Student: A lone lysine stands out among the otherwise uncharged residues at this site on a Mucin-2-like protein from Schistosoma. What does a minibinder need to fit around it?

The target is: MVIFSSYWPISFHFVLSNKKIVSTNYWIDSTIYHQTNNSAIDWDPSYADTTSLNYAVLSKQYCYLIMRTLEKATLTANKQKACTKVVFSPRQILIIWEKRQATSNTTSNVVGGNATIQINSTSTDVINTTDFTNAFTTTYNTSVQSNDTIQLYDIQTGL

The starting binder is: NSEEDEEERAENARIIRLIKEHTRDAVRRYRRYKGDPELGEKYRNKLRYLLLAVNVYKDDISPDDQEMKRLTRLIEEILAEN

Tutor: Every structure and binding effect we discuss is computed, not measured. That lysine, target K60, forms a salt bridge with D60 on the binder's second helix. The binder's first helix meets target T51, L53 and A56. Each trial edits the baseline, the best design so far.

Student: Binder L52, on the second helix, rests against target T149. Does L52P improve or spoil binding?

Tutor: It is predicted to spoil it badly, leaving no reliable pose. Proline probably disrupts the helix.

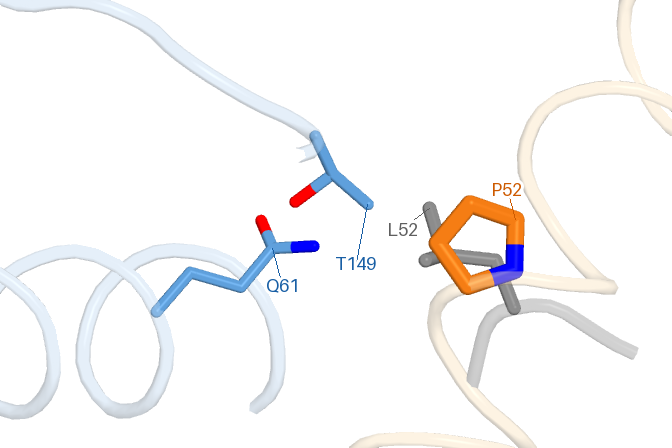
L52P near target Q61 and T149, with the old side chain gray, the new one orange and target residues blue. Only one of the repeated predictions is pictured each time, with dashes for its possible hydrogen bonds; a bond that most other predictions lack is treated as absent in the text.

Student: Binder R14, on the first helix, touches target T51 and hydrogen-bonds to its backbone, while binder L52 meets target T149. I claim R14Y with L52E binds better. Agree?

Tutor: I disagree; predicted binding is far worse, with no dependable placement. Losing the hydrogen bond or putting charge at a nonpolar contact could each be responsible.

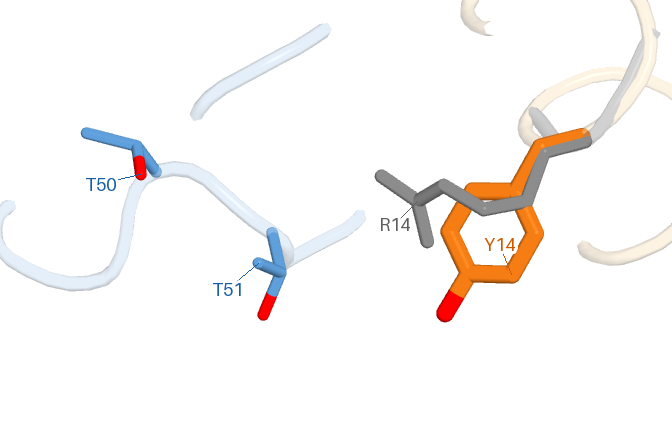
R14Y laid onto the earlier pose, beside target T50 and T51.

Student: On the first helix, binder I15 contacts target A56. After I15Y, is binding more or less avid?

Tutor: Much less avid, the prediction says. Tyrosine touches target L53 and A56, and contacts appear elsewhere with target H34, N37 and Y47. But the salt bridge and a hydrogen bond to target N54 go, suggesting the ring crowds the interface.

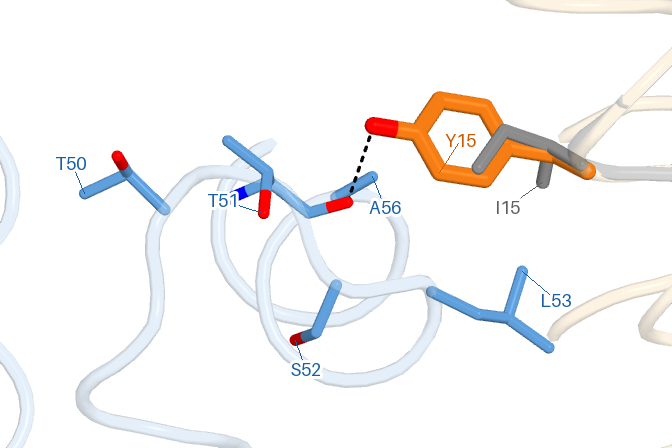
I15Y with the old binder laid onto the new pose, near target T51, L53 and A56.

Student: Binder I15 and I19 touch target A56 and L53, respectively. Classify binding after I15S with I19M: increased, decreased or unchanged?

Tutor: Sharply decreased in the model, with no trustworthy pose. Serine may be too small and polar here, though methionine could contribute.

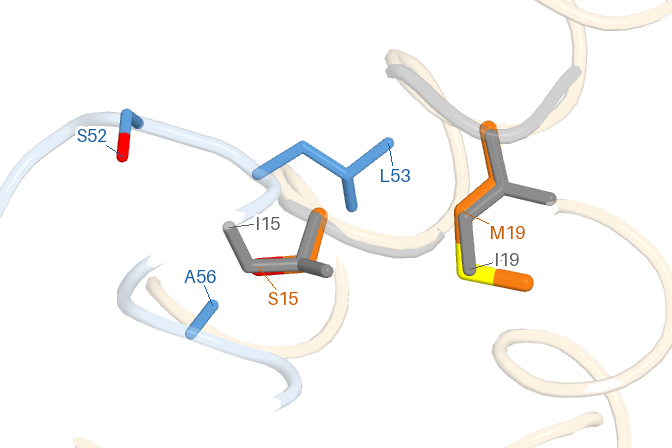
I15S and I19M laid onto the earlier pose, near target S52, L53 and A56.

Student: R14L alone replaces the arginine bonded to target T51. Is binding better, or not?

Tutor: Not; it is predicted to be far worse, and the pose is uncertain. Leucine's side chain cannot donate a hydrogen bond to that loop, which likely matters.

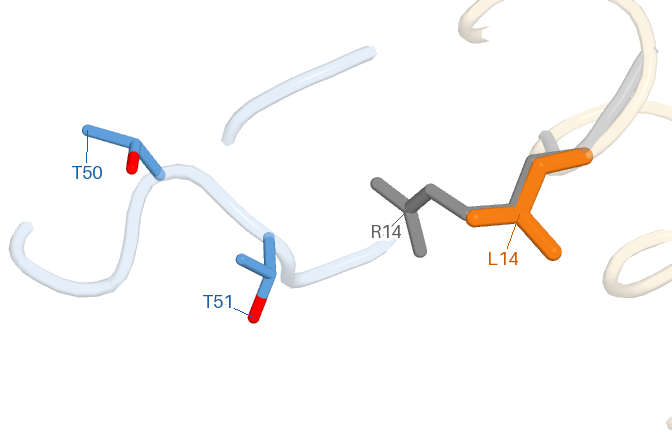
R14L laid onto the earlier pose, beside target T50 and T51.

Student: Binder I19 touches target L53, and Y49, on the binder's second helix, hydrogen-bonds to target N54. Does I19V with Y49N help or harm?

Tutor: It harms predicted binding. Valine keeps its contact, but asparagine bonds to target H34 and Y47, and in the shifted pose binder R14 loses target T51. The new bonds apparently don't compensate, though neither edit is isolated.

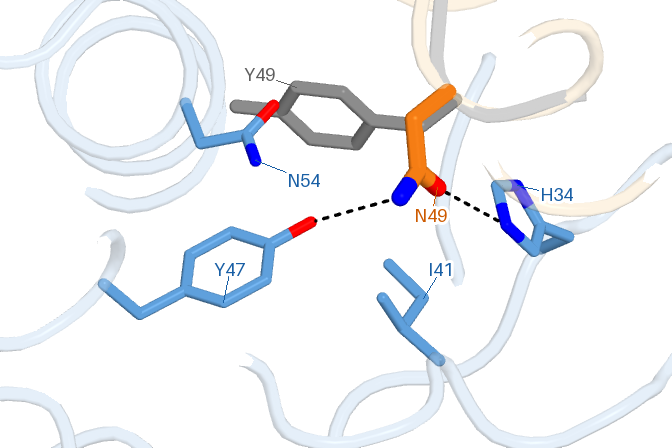
Y49N with the old binder laid onto the new pose, near target H34, Y47 and N54.

Student: Binder H22, on the first helix, lies against target L53. Suppose I say H22Q binds better.

Tutor: The prediction agrees, so H22Q enters the baseline. Glutamine only grazes target L53, and the contacts don't explain the gain.

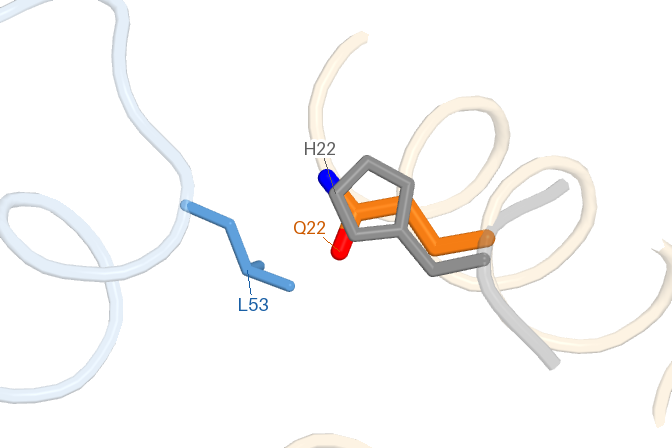
H22Q beside target L53.

Student: On the second helix, binder Y57 leans on target K60, while binder D60 pairs with its charge. Is binding more or less avid after Y57F with D60E?

Tutor: More avid, as modelled, and both edits carry forward. Phenylalanine contacts target A56, V57 and K60, while glutamate keeps the salt bridge. A ring without a hydroxyl may suit those nonpolar residues and the lysine's hydrocarbon stem, though glutamate's longer reach could also help.

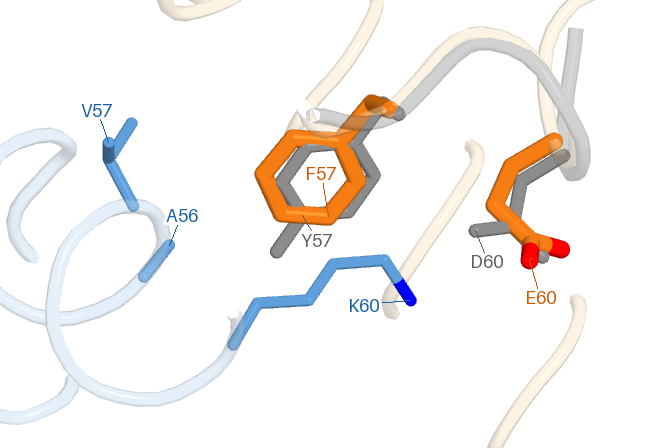
Y57F and D60E near target A56, V57 and K60.

Student: Binder Y49 now touches target L53 and V57 and bonds to target N54; binder F57 covers the patch you just described. How would you classify Y49S with F57Y?

Tutor: Predicted binding decreases. Serine makes no lasting contact, and tyrosine keeps target V57 and K60 but misses A56. Either loss of packing could be the cause.

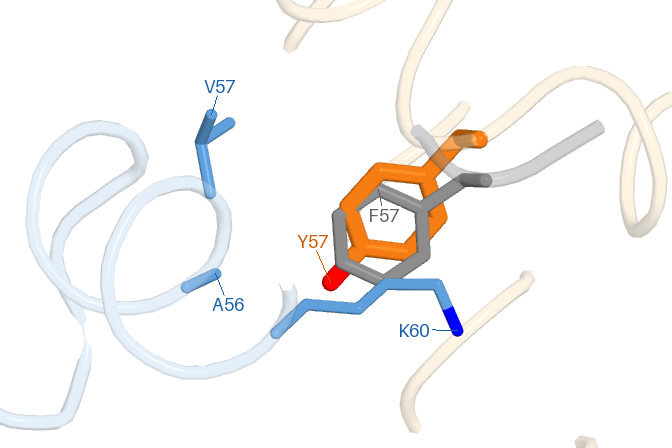
F57Y near target A56, V57 and K60.

Student: F57W enlarges the ring lying on target A56, V57 and K60. Better, or not?

Tutor: Worse, by the prediction. Tryptophan keeps target A56 and K60 but loses V57, so it probably fits the patch less closely.

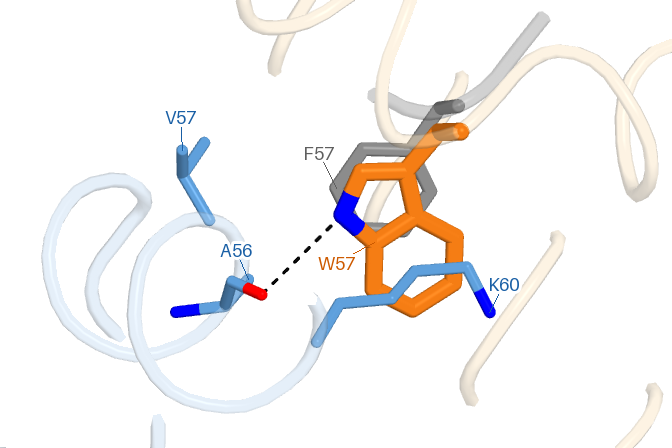
F57W near target A56, V57 and K60.

Student: F57D swaps that ring for an acid beside target K60. Does it improve or spoil binding?

Tutor: It is expected to spoil it severely, and no convincing pose emerges. An opposite charge seems no substitute for nonpolar packing.

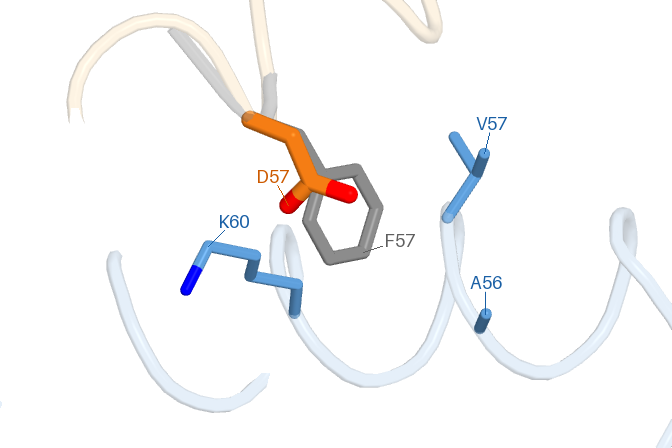
F57D laid onto the earlier pose, near target A56, V57 and K60.

Student: Binder Y49 meets target L53, N54 and V57, and binder V56, on the same helix, meets target K60 and Q61. My claim is that Y49P with V56L beats the baseline.

Tutor: I disagree; computed binding is far worse, without a clear pose. Proline probably distorts the helix while removing the ring, so leucine's own effect is unknown.

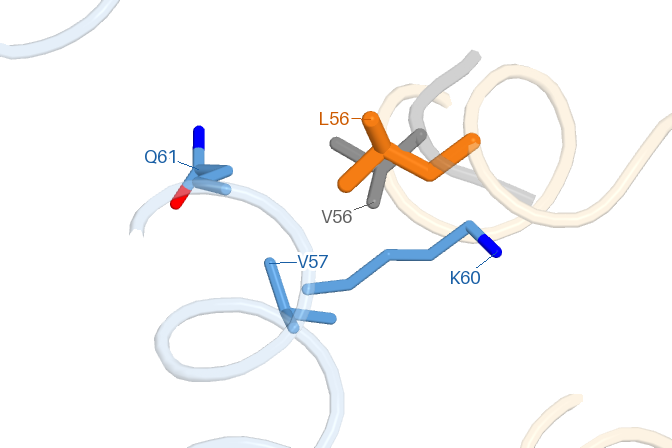
V56L near target V57, K60 and Q61.

Student: Binder R14 holds target T51, and binder F57 covers target A56, V57 and K60. Does R14N with F57W bind more or less avidly?

Tutor: Far less avidly in the model, which cannot place it reliably. F57W alone costs less, suggesting asparagine adds harm, perhaps by falling short of the loop.

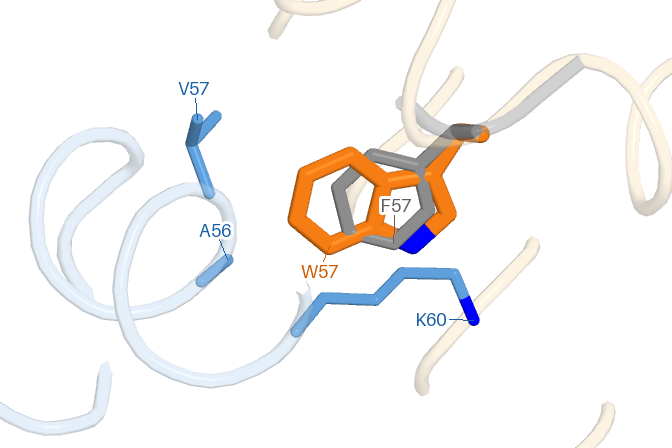
F57W laid onto the earlier pose, near target A56, V57 and K60.

Student: Binder I15 still touches target A56. Classify I15Y on this baseline.

Tutor: Predicted binding is greatly decreased. Tyrosine touches target T50, T51 and A56 and bonds to the T50 backbone, but binder R14 loses its hydrogen bond, and binder L52 and F57 lose packing. Again, the ring seems to displace useful contacts.

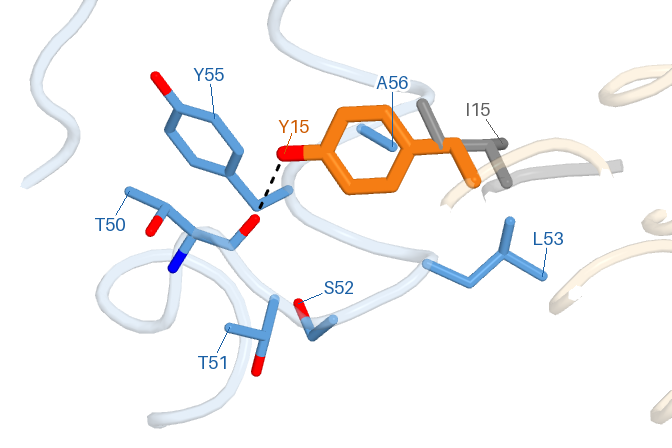
I15Y near target T50, T51, L53 and A56.

Student: Binder L18, on the first helix, touches target L53, and binder F57 sits on target A56, V57 and K60. Is L18A with F57E better, or not?

Tutor: It is predicted to be far worse. The binder sits differently, with alanine against target F14 and glutamate making no persistent contact. Stripping nonpolar surface from both helices probably undoes the original fit.

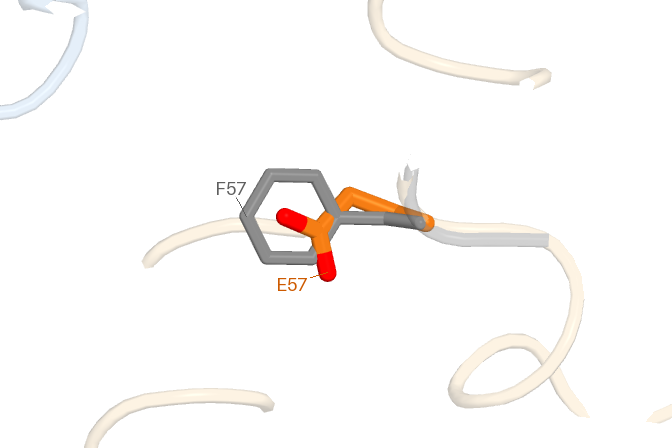
F57E with the old binder laid onto the new pose and no target residue close enough to draw.

Student: I15L changes only the branching of the side chain against target A56. Does that help or harm?

Tutor: It harms predicted binding greatly. Leucine still touches target A56, while binder L52 loses target T149. That hardly explains so large a drop, though shape seems important here.

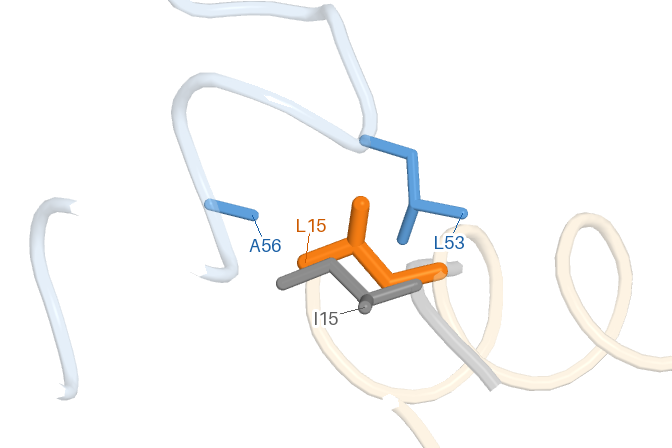
I15L beside target L53 and A56.

Student: Binder I15 meets target A56, while binder N55, on the second helix, has no stable contact. I claim I15V with N55Y binds better. Agree?

Tutor: I agree, as a prediction, and both edits are kept. Valine stays on target A56, and tyrosine just brushes target T149. Valine preserves isoleucine's branching next to the backbone, which may suit a tight space, but neither edit can be credited alone.

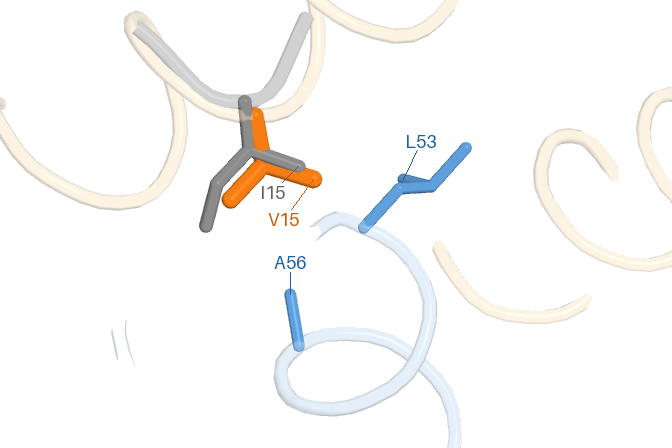
I15V beside target L53 and A56.

Student: Which design is best overall?

Tutor: The one carrying I15V, H22Q, N55Y, Y57F and D60E. It has a confidently modelled interface and is predicted to bind far better than the start.

Its sequence is: NSEEDEEERAENARVIRLIKEQTRDAVRRYRRYKGDPELGEKYRNKLRYLLLAVYVFKDEISPDDQEMKRLTRLIEEILAEN

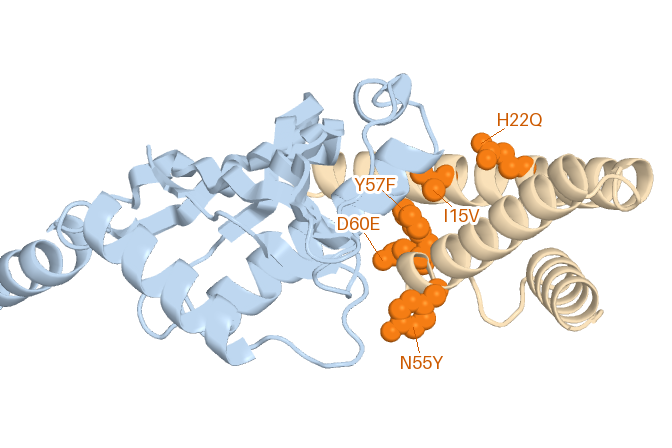
The final complex, with the target pale blue, the binder pale orange and side chains that differ from the start as orange spheres.

Student: So what does this target want from a binder?

Tutor: On the first helix, the predictions favor R14 reaching the backbone of target T51, and a compact, beta-branched, nonpolar residue at 15 against target A56. Binder L18 and I19 cover target L53, with glutamine preferred over histidine at 22.

On the second helix, they favor Y49 for both packing and its hydrogen bond to target N54, with nonpolar L52 and V56 alongside. Phenylalanine at binder 57 covers target A56, V57 and K60, and an acid at binder 60 pairs with that lysine. Binder V15, Y55 and E60 are supported only as parts of paired edits.

The predictions argue against proline in the second helix, replacing binder R14 or Y49, leucine or tyrosine at binder 15, and acids or tryptophan at binder 57.